Target, a putative small GTP-binding protein from Parabasalia: MQVEDPGHLRIVLVGDSSVGKTSLLNQLVLHNFNKTEPSTVGANYQLYSYEENDRKIEMQIWDTAGQERFRSLGPIYFRKAAGVVAVFDLTSKNSFVNLQSWIDSFTDVAGTETIIAVAANKCDLPNQEITFSVAEQWAKAHGYIIHPTSALSGEGVQELFKHVASELANSKWAKKQNQIQSRELDNSEVGRPSGCSC

Starting design, an 86-residue minibinder: PPPPPTPEQRAEFRRRARETRERLEAIGFTPELLREARRDPELAEAARLIRLAYRYAGEYPDEAARLLALVELILRDILRDYRARQ

Co-folded model of the target and the binder:
């Protein structure tokens, strides 16, 4: 019996500018020793692999940092996404106030059967304008995953993404991942040209 | 307000955009498809985002290049689905 490689489930990072989305993703990469390899030219995503009870989850984690000023991120970013990690900054009450709008924008497109997680970032800094306890109560009331994180120290980052991957592994997304991979393999060999242009 | 982009930053955008265009053409995102894509709402939206990136590249070349890269990733899935419907 051969084990086929699973497809990639897309997870999108959202949140106000300067809450630390890119730094959070960089910390995840550092702890997985998957550093220094160039990504696809200009692409802002990282691959994250997780295994639980003989199930493999392959996530493609998209960083949308720097796209906030374009008037529309477009529903295309969120289509077929398996989940969202909404990032806010514990030192910025406004980033927390905006969080529900980010999550609603995602669920309006990707639906409610997706994984919704919150990163309460910069938990290591003083002068917090909102406590983690307040954010945790809000997340609990909505059924959202939430973890305190620090993109500077790495606190909470692995726990957050492991939690997201575990929820995917125990959901319908594990089966959908296998279906996605089968279609990607059928198409990928055709898309490898060494063409020239005139 | 941020300083205007340097000539080097603009040249870097043009290089990255050319490379993205070449990869998109290699997977079938061609002028012919773009004419046809006006009937497909997803391909039309992808084309709109590409034009948006070029419109803002003079002021925000790094952000425009990242938008192009993200659109490319989405386009791979959209083109696969479009071809499955043809």
């Amino acid at each position: 019996m051969q084990v086929e490689d699973p497809g990639h489930l897309r997870i999108v990072l959202v949140g106000d500018s300067s809450v630390g989305k890119t730094s959070l993703l960089n910390q995840l990469v550092l702890h997985n020793f998957n550093k220094t390899e160039p990504s696809t030219v200009g692409a802002n995503y990282q691959l994250y692999s997780y295994e639980e009870n003989d199930r493999k989850i392959e996530m493609q984690i998209w960083d949308t940092a720097g796209q906030e000023r374009f008037r529309s991120l477009g529903p295309i970013y969120f289509r077929k996404a398996a989940g969202v990690v909404a990032v806010f900054d514990l030192t910025s009450k406004n980033s927390f106030v905006n969080l529900q709008s980010w999550i609603d924008s995602f669920t309006d497109v990707a639906g409610t059967e997706t994984i919704i997680a919150v990163a309460a970032n910069k938990c290591d800094l003083p002068n917090q304008e909102i406590t983690f306890s307040v954010a945790e109560q809000w997340a609990k009331a909505h059924g959202y995953i939430i973890h305190p994180t620090s993109a500077l120290s790495g606190e909470g980052v692995q726990e957050l993404f492991k939690h997201v991957a575990s929820e995917l592994a125990n959901s319908k997304w594990a089966k959908k991942q296998n279906q996605i991979q089968s279609r990607e393999l059928d198409n990928s060999e055709v898309g490898r040209p060494s063409g020239c242009s005139c | 307000p941020p300083p205007p982009p340097t000539p080097e930053q603009r040249a870097e955008f043009r290089r990255r955009a050319r490379e993205t265009r070449e990869r998109l053409e290699a997977i079938g995102f061609t002028p012919e498809l773009l004419r046809e894509a006006r009937r497909d709402p997803e391909l039309a939206e992808a084309a709109r985002l590409i034009r948006l990136a070029y419109r803002y590249a003079g002021e925000y070349p790094d952000e425009a290049a990242r938008l192009l890269a993200l659109v490319e990733l989405i386009l791979r899935d959209i083109l696969r689905d479009y071809r499955a419907r043809q």

The site combined a hydrophobic patch (target W62, F70, L73, I76 and Y77) with basic residues (target R10, R69, R79 and K80). The binder met it mainly with helices 3 and 4. All structures and outcomes were computed rather than measured, with each mutation's effect inferred from a model's assessment of the interface.

## Mutant 1: A17S/A46Q

Against the starting design, A17S/A46Q was predicted to give a poorer binder. Binder A17, in helix 1, had made no lasting contact, and A46, in helix 3, had only grazed target I76. The mutant could not be placed reliably, leaving the decline unexplained.

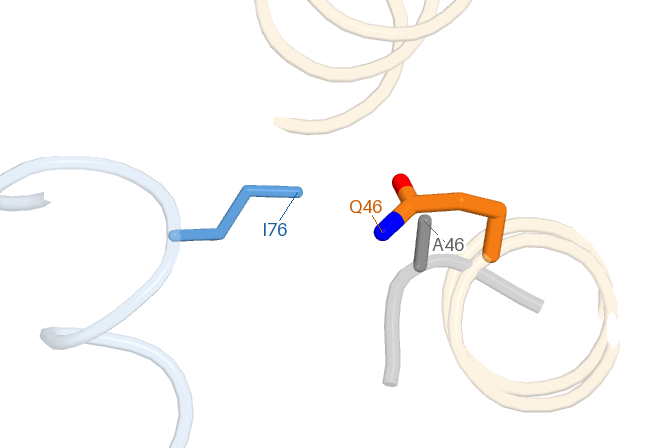
A46Q near target I76, with the old side chain gray, the new one orange and the target blue. The close-ups each come from a single predicted structure, whose polar contacts are dashed; the text goes by what most predictions agree on, which may be fewer bonds.

## Mutant 2: A46Q/E63Y/R80E

As a variant of the starting design, A46Q/E63Y/R80E was modelled as a weaker binder. In helix 4, binder E63 had formed a salt bridge with target R69 and rested against target F70. Losing that charge pair may have hurt, but no dependable pose emerged to show it.

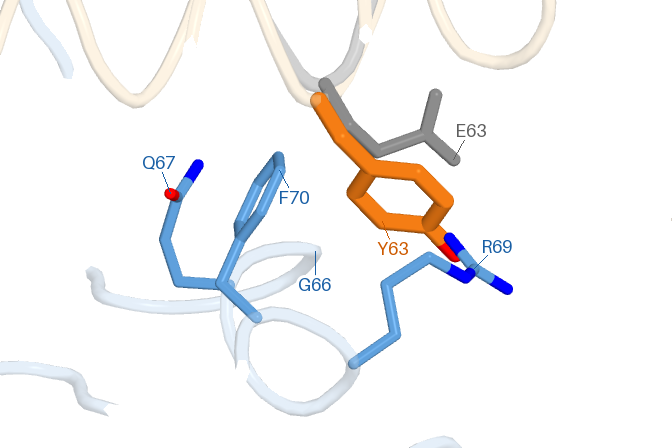
E63Y laid onto the earlier pose, beside target R69 and F70.

## Mutant 3: R16Q/E63Y

Our model suggested that R16Q/E63Y hindered recognition of the target. Binder R16, in helix 1, had merely brushed target G42. The pose was again uncertain, and suspicion fell on the shared E63Y, although it had not been tested alone.

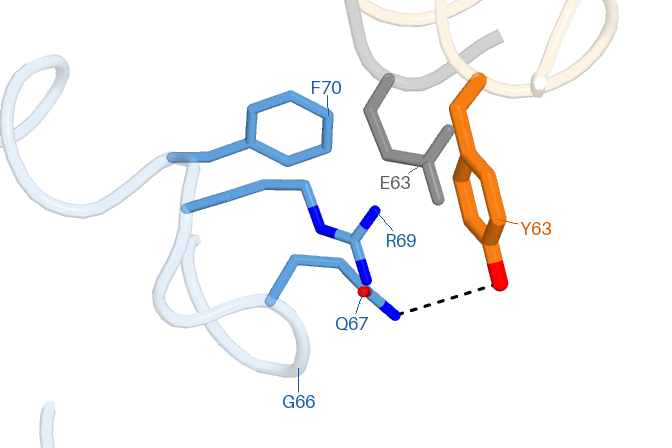
E63Y beside target Q67, R69 and F70.

## Mutant 4: E63Y/R66Q

The binder received E63Y/R66Q, and the predicted outcome for binding was a decline. Besides removing the charge that paired with target R69, this replaced a helix 4 arginine lying against target N44. The new contacts could not be established, and the starting design remained the running best.

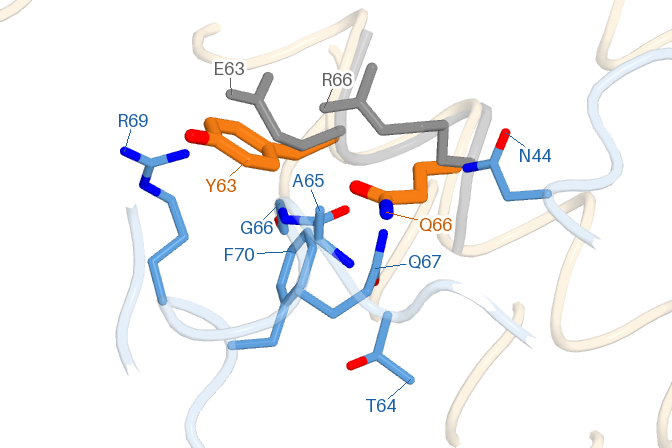
E63Y/R66Q laid onto the earlier pose, near target N44, R69 and F70.

## Mutant 5: A46Q/A65P/R80E

Relative to the running best, A46Q/A65P/R80E was expected to bind better. Binder R80, in helix 4, had sat near the like charges of target K80 and R183, whereas E80 formed salt bridges with both. Binder Q46 leaned on target R79, while P65 made no stable contact.

The pose shifted, bringing binder L52, A53 and Y56 onto target L73 and separating binder E42 from target R79. Relief of repulsion plausibly helped, though no mutation was isolated, and A46Q/R80E had fared poorly alongside E63Y. All three mutations were carried forward.

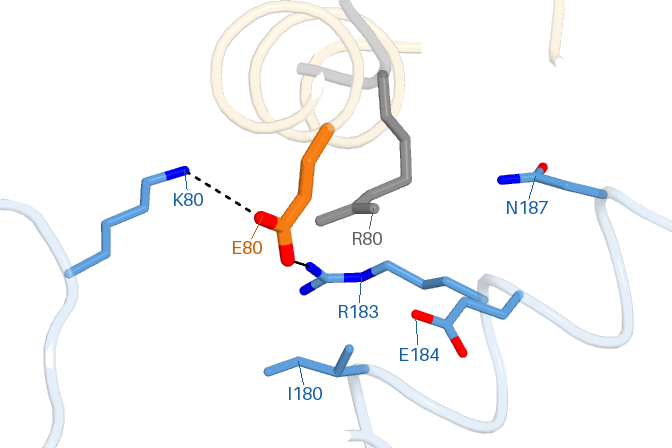
R80E beside target K80 and R183.

## Mutant 6: L70W/R83Y

Against the new running best, L70W/R83Y was predicted to leave a poorer binder. Binder L70, in helix 4, had nestled among target W62, L73, I76 and Y77. In a shifted pose, tryptophan reached target T64 but lost target L73 and I76, suggesting it was too bulky. Binder Y83 found target V190 and C196, evidently without offsetting the losses.

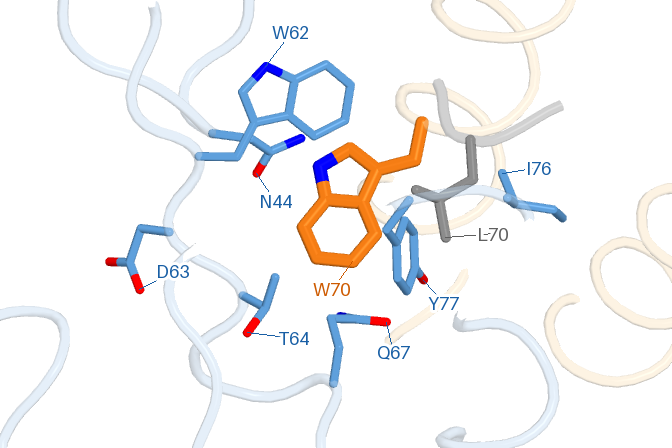
L70W among target W62, T64, I76 and Y77.

## Mutant 7: L49F/L73I/D81L

As a variant of the running best, L49F/L73I/D81L was computed to be a weaker binder. In helix 3, F49 lost leucine's contact with target P75. In helix 4, I73 exchanged target I76 for Y77, and uncharged L81 gave up aspartate's salt bridges to target R79 and K80. The pose also moved, making blame hard to assign.

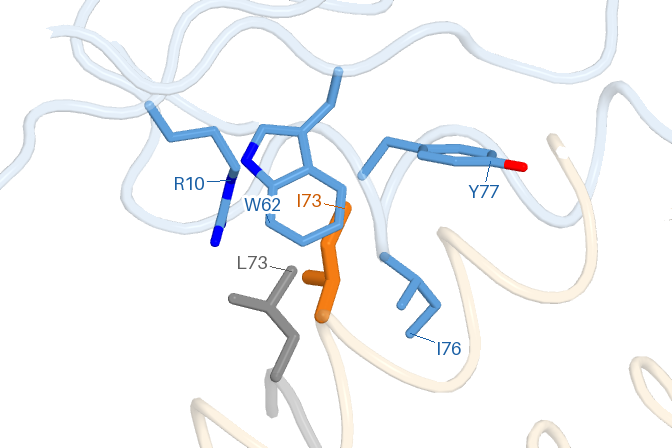
Binder L73I near target R10, W62, I76 and Y77.

## Mutant 8: L49Y/D81E

Our model suggested that L49Y/D81E impaired recognition. Like phenylalanine, binder Y49 touched target L73 and I76 but missed P75. Binder E81 kept the bridge to target K80 but not R79, a reminder that conserving charge need not conserve geometry.

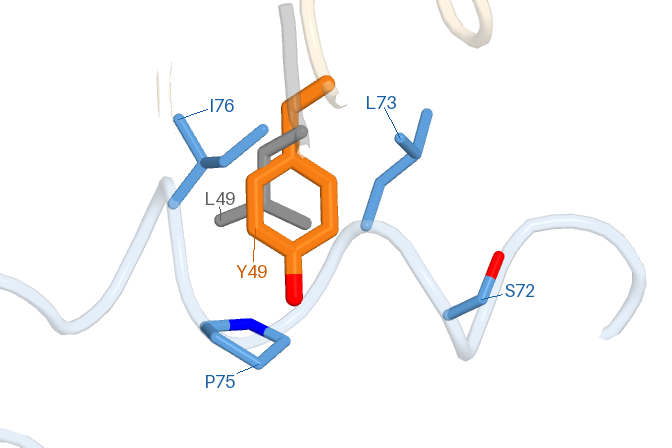
L49Y beside target L73, P75 and I76.

## Mutant 9: R16Q/L49E

The next change was R16Q/L49E, and the computed outcome for binding was an improvement. Binder E49 gave up target L73 and P75 but stayed against I76 and added a salt bridge to target R79. Glutamate may suit this border between hydrophobic and basic surface, since its carbon stem can pack while its tip pairs with arginine. Binder position 16 had no steady contact before or after, and binder E80 lost its bridge to target R183. Both mutations were kept.

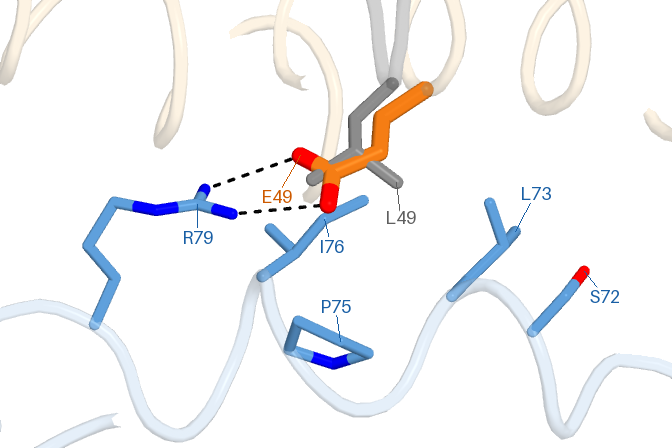
L49E beside target I76 and R79.

## Mutant 10: E72S/D81A

Relative to the running best, E72S/D81A was expected to bind worse. Binder position 72, in helix 4, had no regular partner either way. Alanine at 81 removed the bridge to target K80, and binder D77 lost its bridge to target R10, which together could explain the decline.

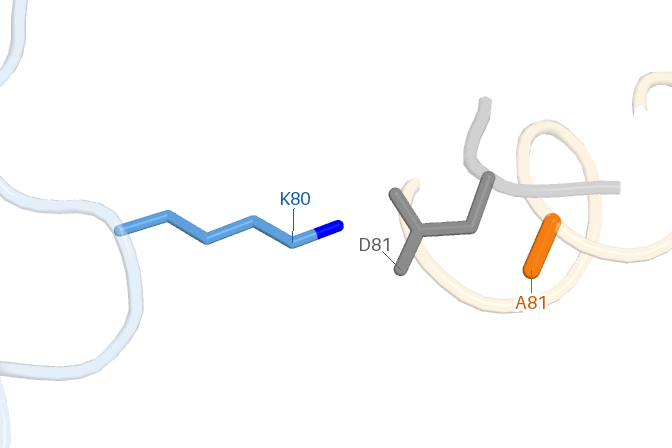
D81A opposite target K80.

## Mutant 11: L43F/E63Y/R66Q

Against the running best, L43F/E63Y/R66Q was predicted to yield a poorer binder. Binder R66 had hydrogen-bonded to target N44 and the backbone of target A65, and pressed against target Q67. The shorter glutamine only skimmed this loop, the likeliest cost, since binder position 63 still met target F70 and position 43 stayed out of the interface.

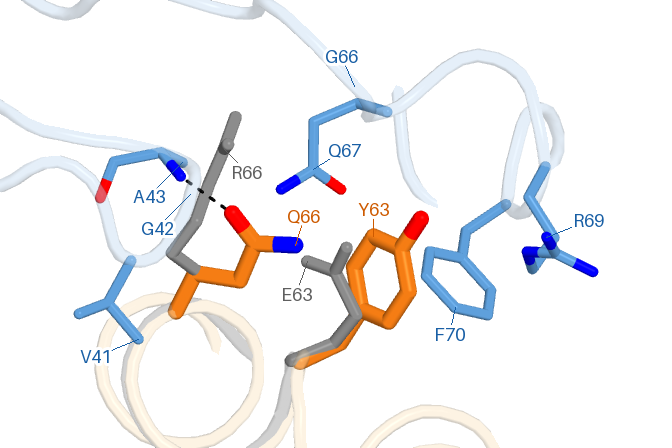
R66Q and E63Y near target Q67, R69 and F70, with the old binder laid onto the new pose.

## Mutant 12: R23A/D81A

As a variant of the running best, R23A/D81A was modelled as a weaker binder. Binder R23, in helix 1, had only a glancing contact with target M1 to lose. As in mutant 10, the bridges to target K80 and R10 both disappeared, pointing toward the shared D81A.

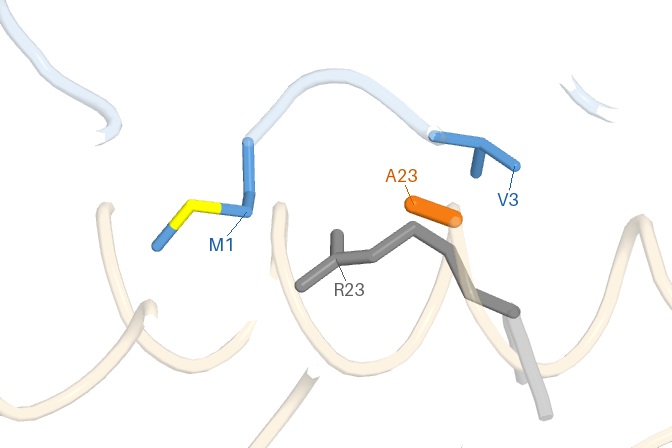
R23A near target M1 and V3.

## Mutant 13: Y56F/D77E

Our model suggested that Y56F/D77E hindered recognition. Binder F56, in helix 3, preserved the contacts with target F70 and L73. In helix 4, the longer E77 still paired with target R10, but left target K80 and approached the like charge of target E4. That repulsion and an accompanying shift in pose may have been responsible.

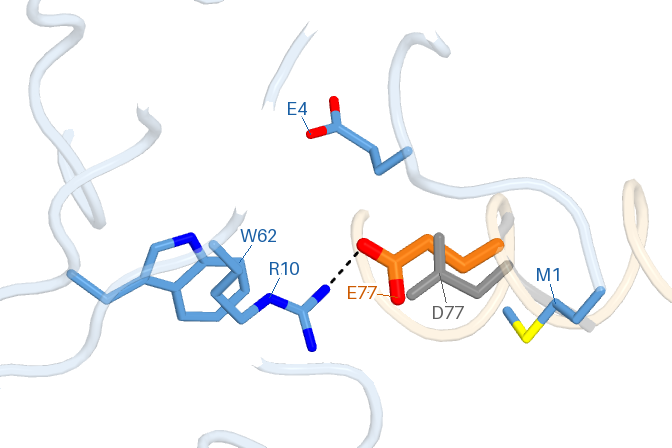
D77E near target E4 and R10, with the old binder laid onto the new pose.

## Mutant 14: R48Q/R66D

R48Q/R66D was introduced, and predicted binding declined. Binder R48, in helix 3, had scarcely reached target S72. The larger structural loss was at binder position 66, where the short aspartate made none of arginine's hydrogen bonds to target N44 and A65. The pose shifted as well.

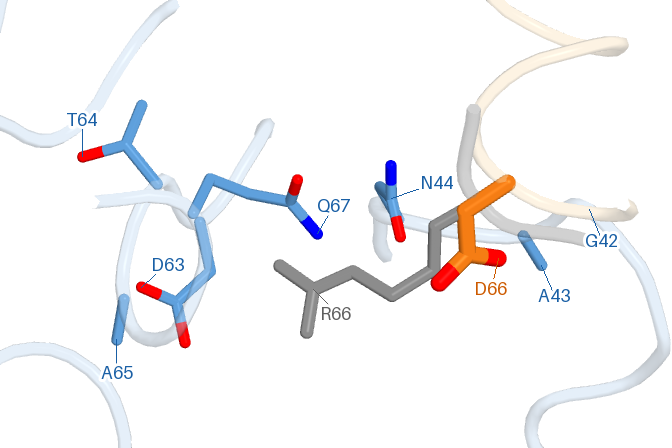
R66D near target N44, A65 and Q67.

## Mutant 15: E63Y/I74G

Relative to the running best, E63Y/I74G was expected to bind far better. By now binder E63 touched target F70 without bridging to R69, and Y63 lay against both. In helix 4, G74 surrendered most of isoleucine's contact with target I76, while binder A53 regained target L73.

E63Y had appeared in four unsuccessful mutants, so tyrosine alone was an unlikely explanation. Removing bulk at binder position 74 may have let the helices settle better, but the contacts did not account for so large a gain. Both mutations were carried forward.

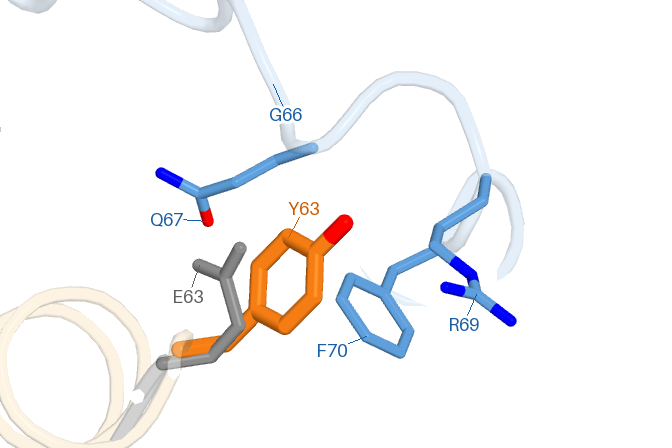
E63Y beside target R69 and F70.

## Mutant 16: Q46A/Y54F/Y63D

Against the running best, Q46A/Y54F/Y63D was predicted to leave binding about the same. Binder A46 still touched target R79, and position 54 remained outside the interface. Binder D63 kept target F70, bridged to R69 and hydrogen-bonded to Q67, suggesting that an acid could stand in for tyrosine. These mutations were not adopted.

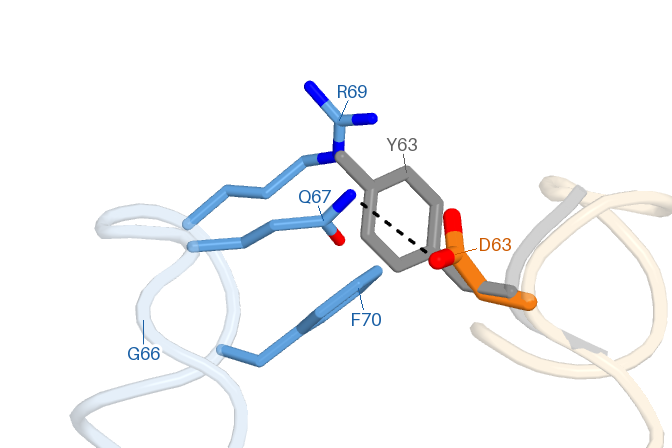
Y63D beside target Q67, R69 and F70.

## What the predictions favored

The overall best design carried R16Q/A46Q/L49E/E63Y/A65P/I74G/R80E. It had a confidently modelled interface and was predicted to bind far better than the start.

Its sequence: PPPPPTPEQRAEFRRQARETRERLEAIGFTPELLREARRDPELAEQAREIRLAYRYAGEYPDYAPRLLALVELGLRDILEDYRARQ

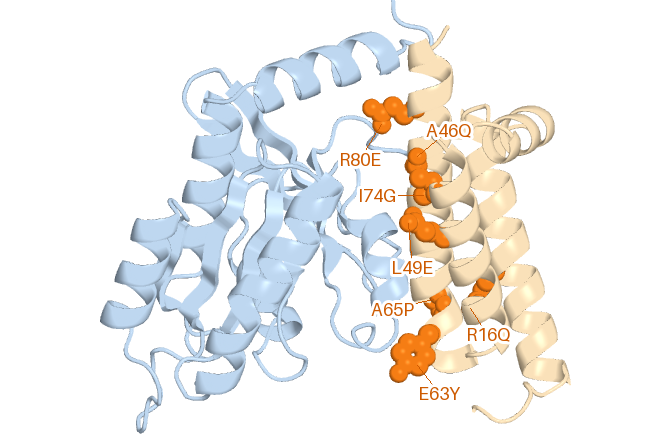
The final complex, with the target pale blue, the binder pale orange and side chains that differ from the start as orange spheres.

The predictions favored a hydrophobic center, with binder L52, A53, Y56, Y60, L67, L70 and L73 covering the patch from target F70 to W62. Around it they favored acids facing bases: binder E49, D77 and D81 paired with target R79, R10 and K80, respectively. Glutamate at binder position 80 avoided repulsion, although its salt bridges did not persist. Arginine suited binder position 66, beside target N44, and with glycine at 74, position 63 accepted tyrosine or aspartate.

Because mutations always came in groups, the warnings are also inferences. On the binder, the predictions argued against aromatics at 49, tryptophan at 70, lengthening D77, and replacing R66 or D81.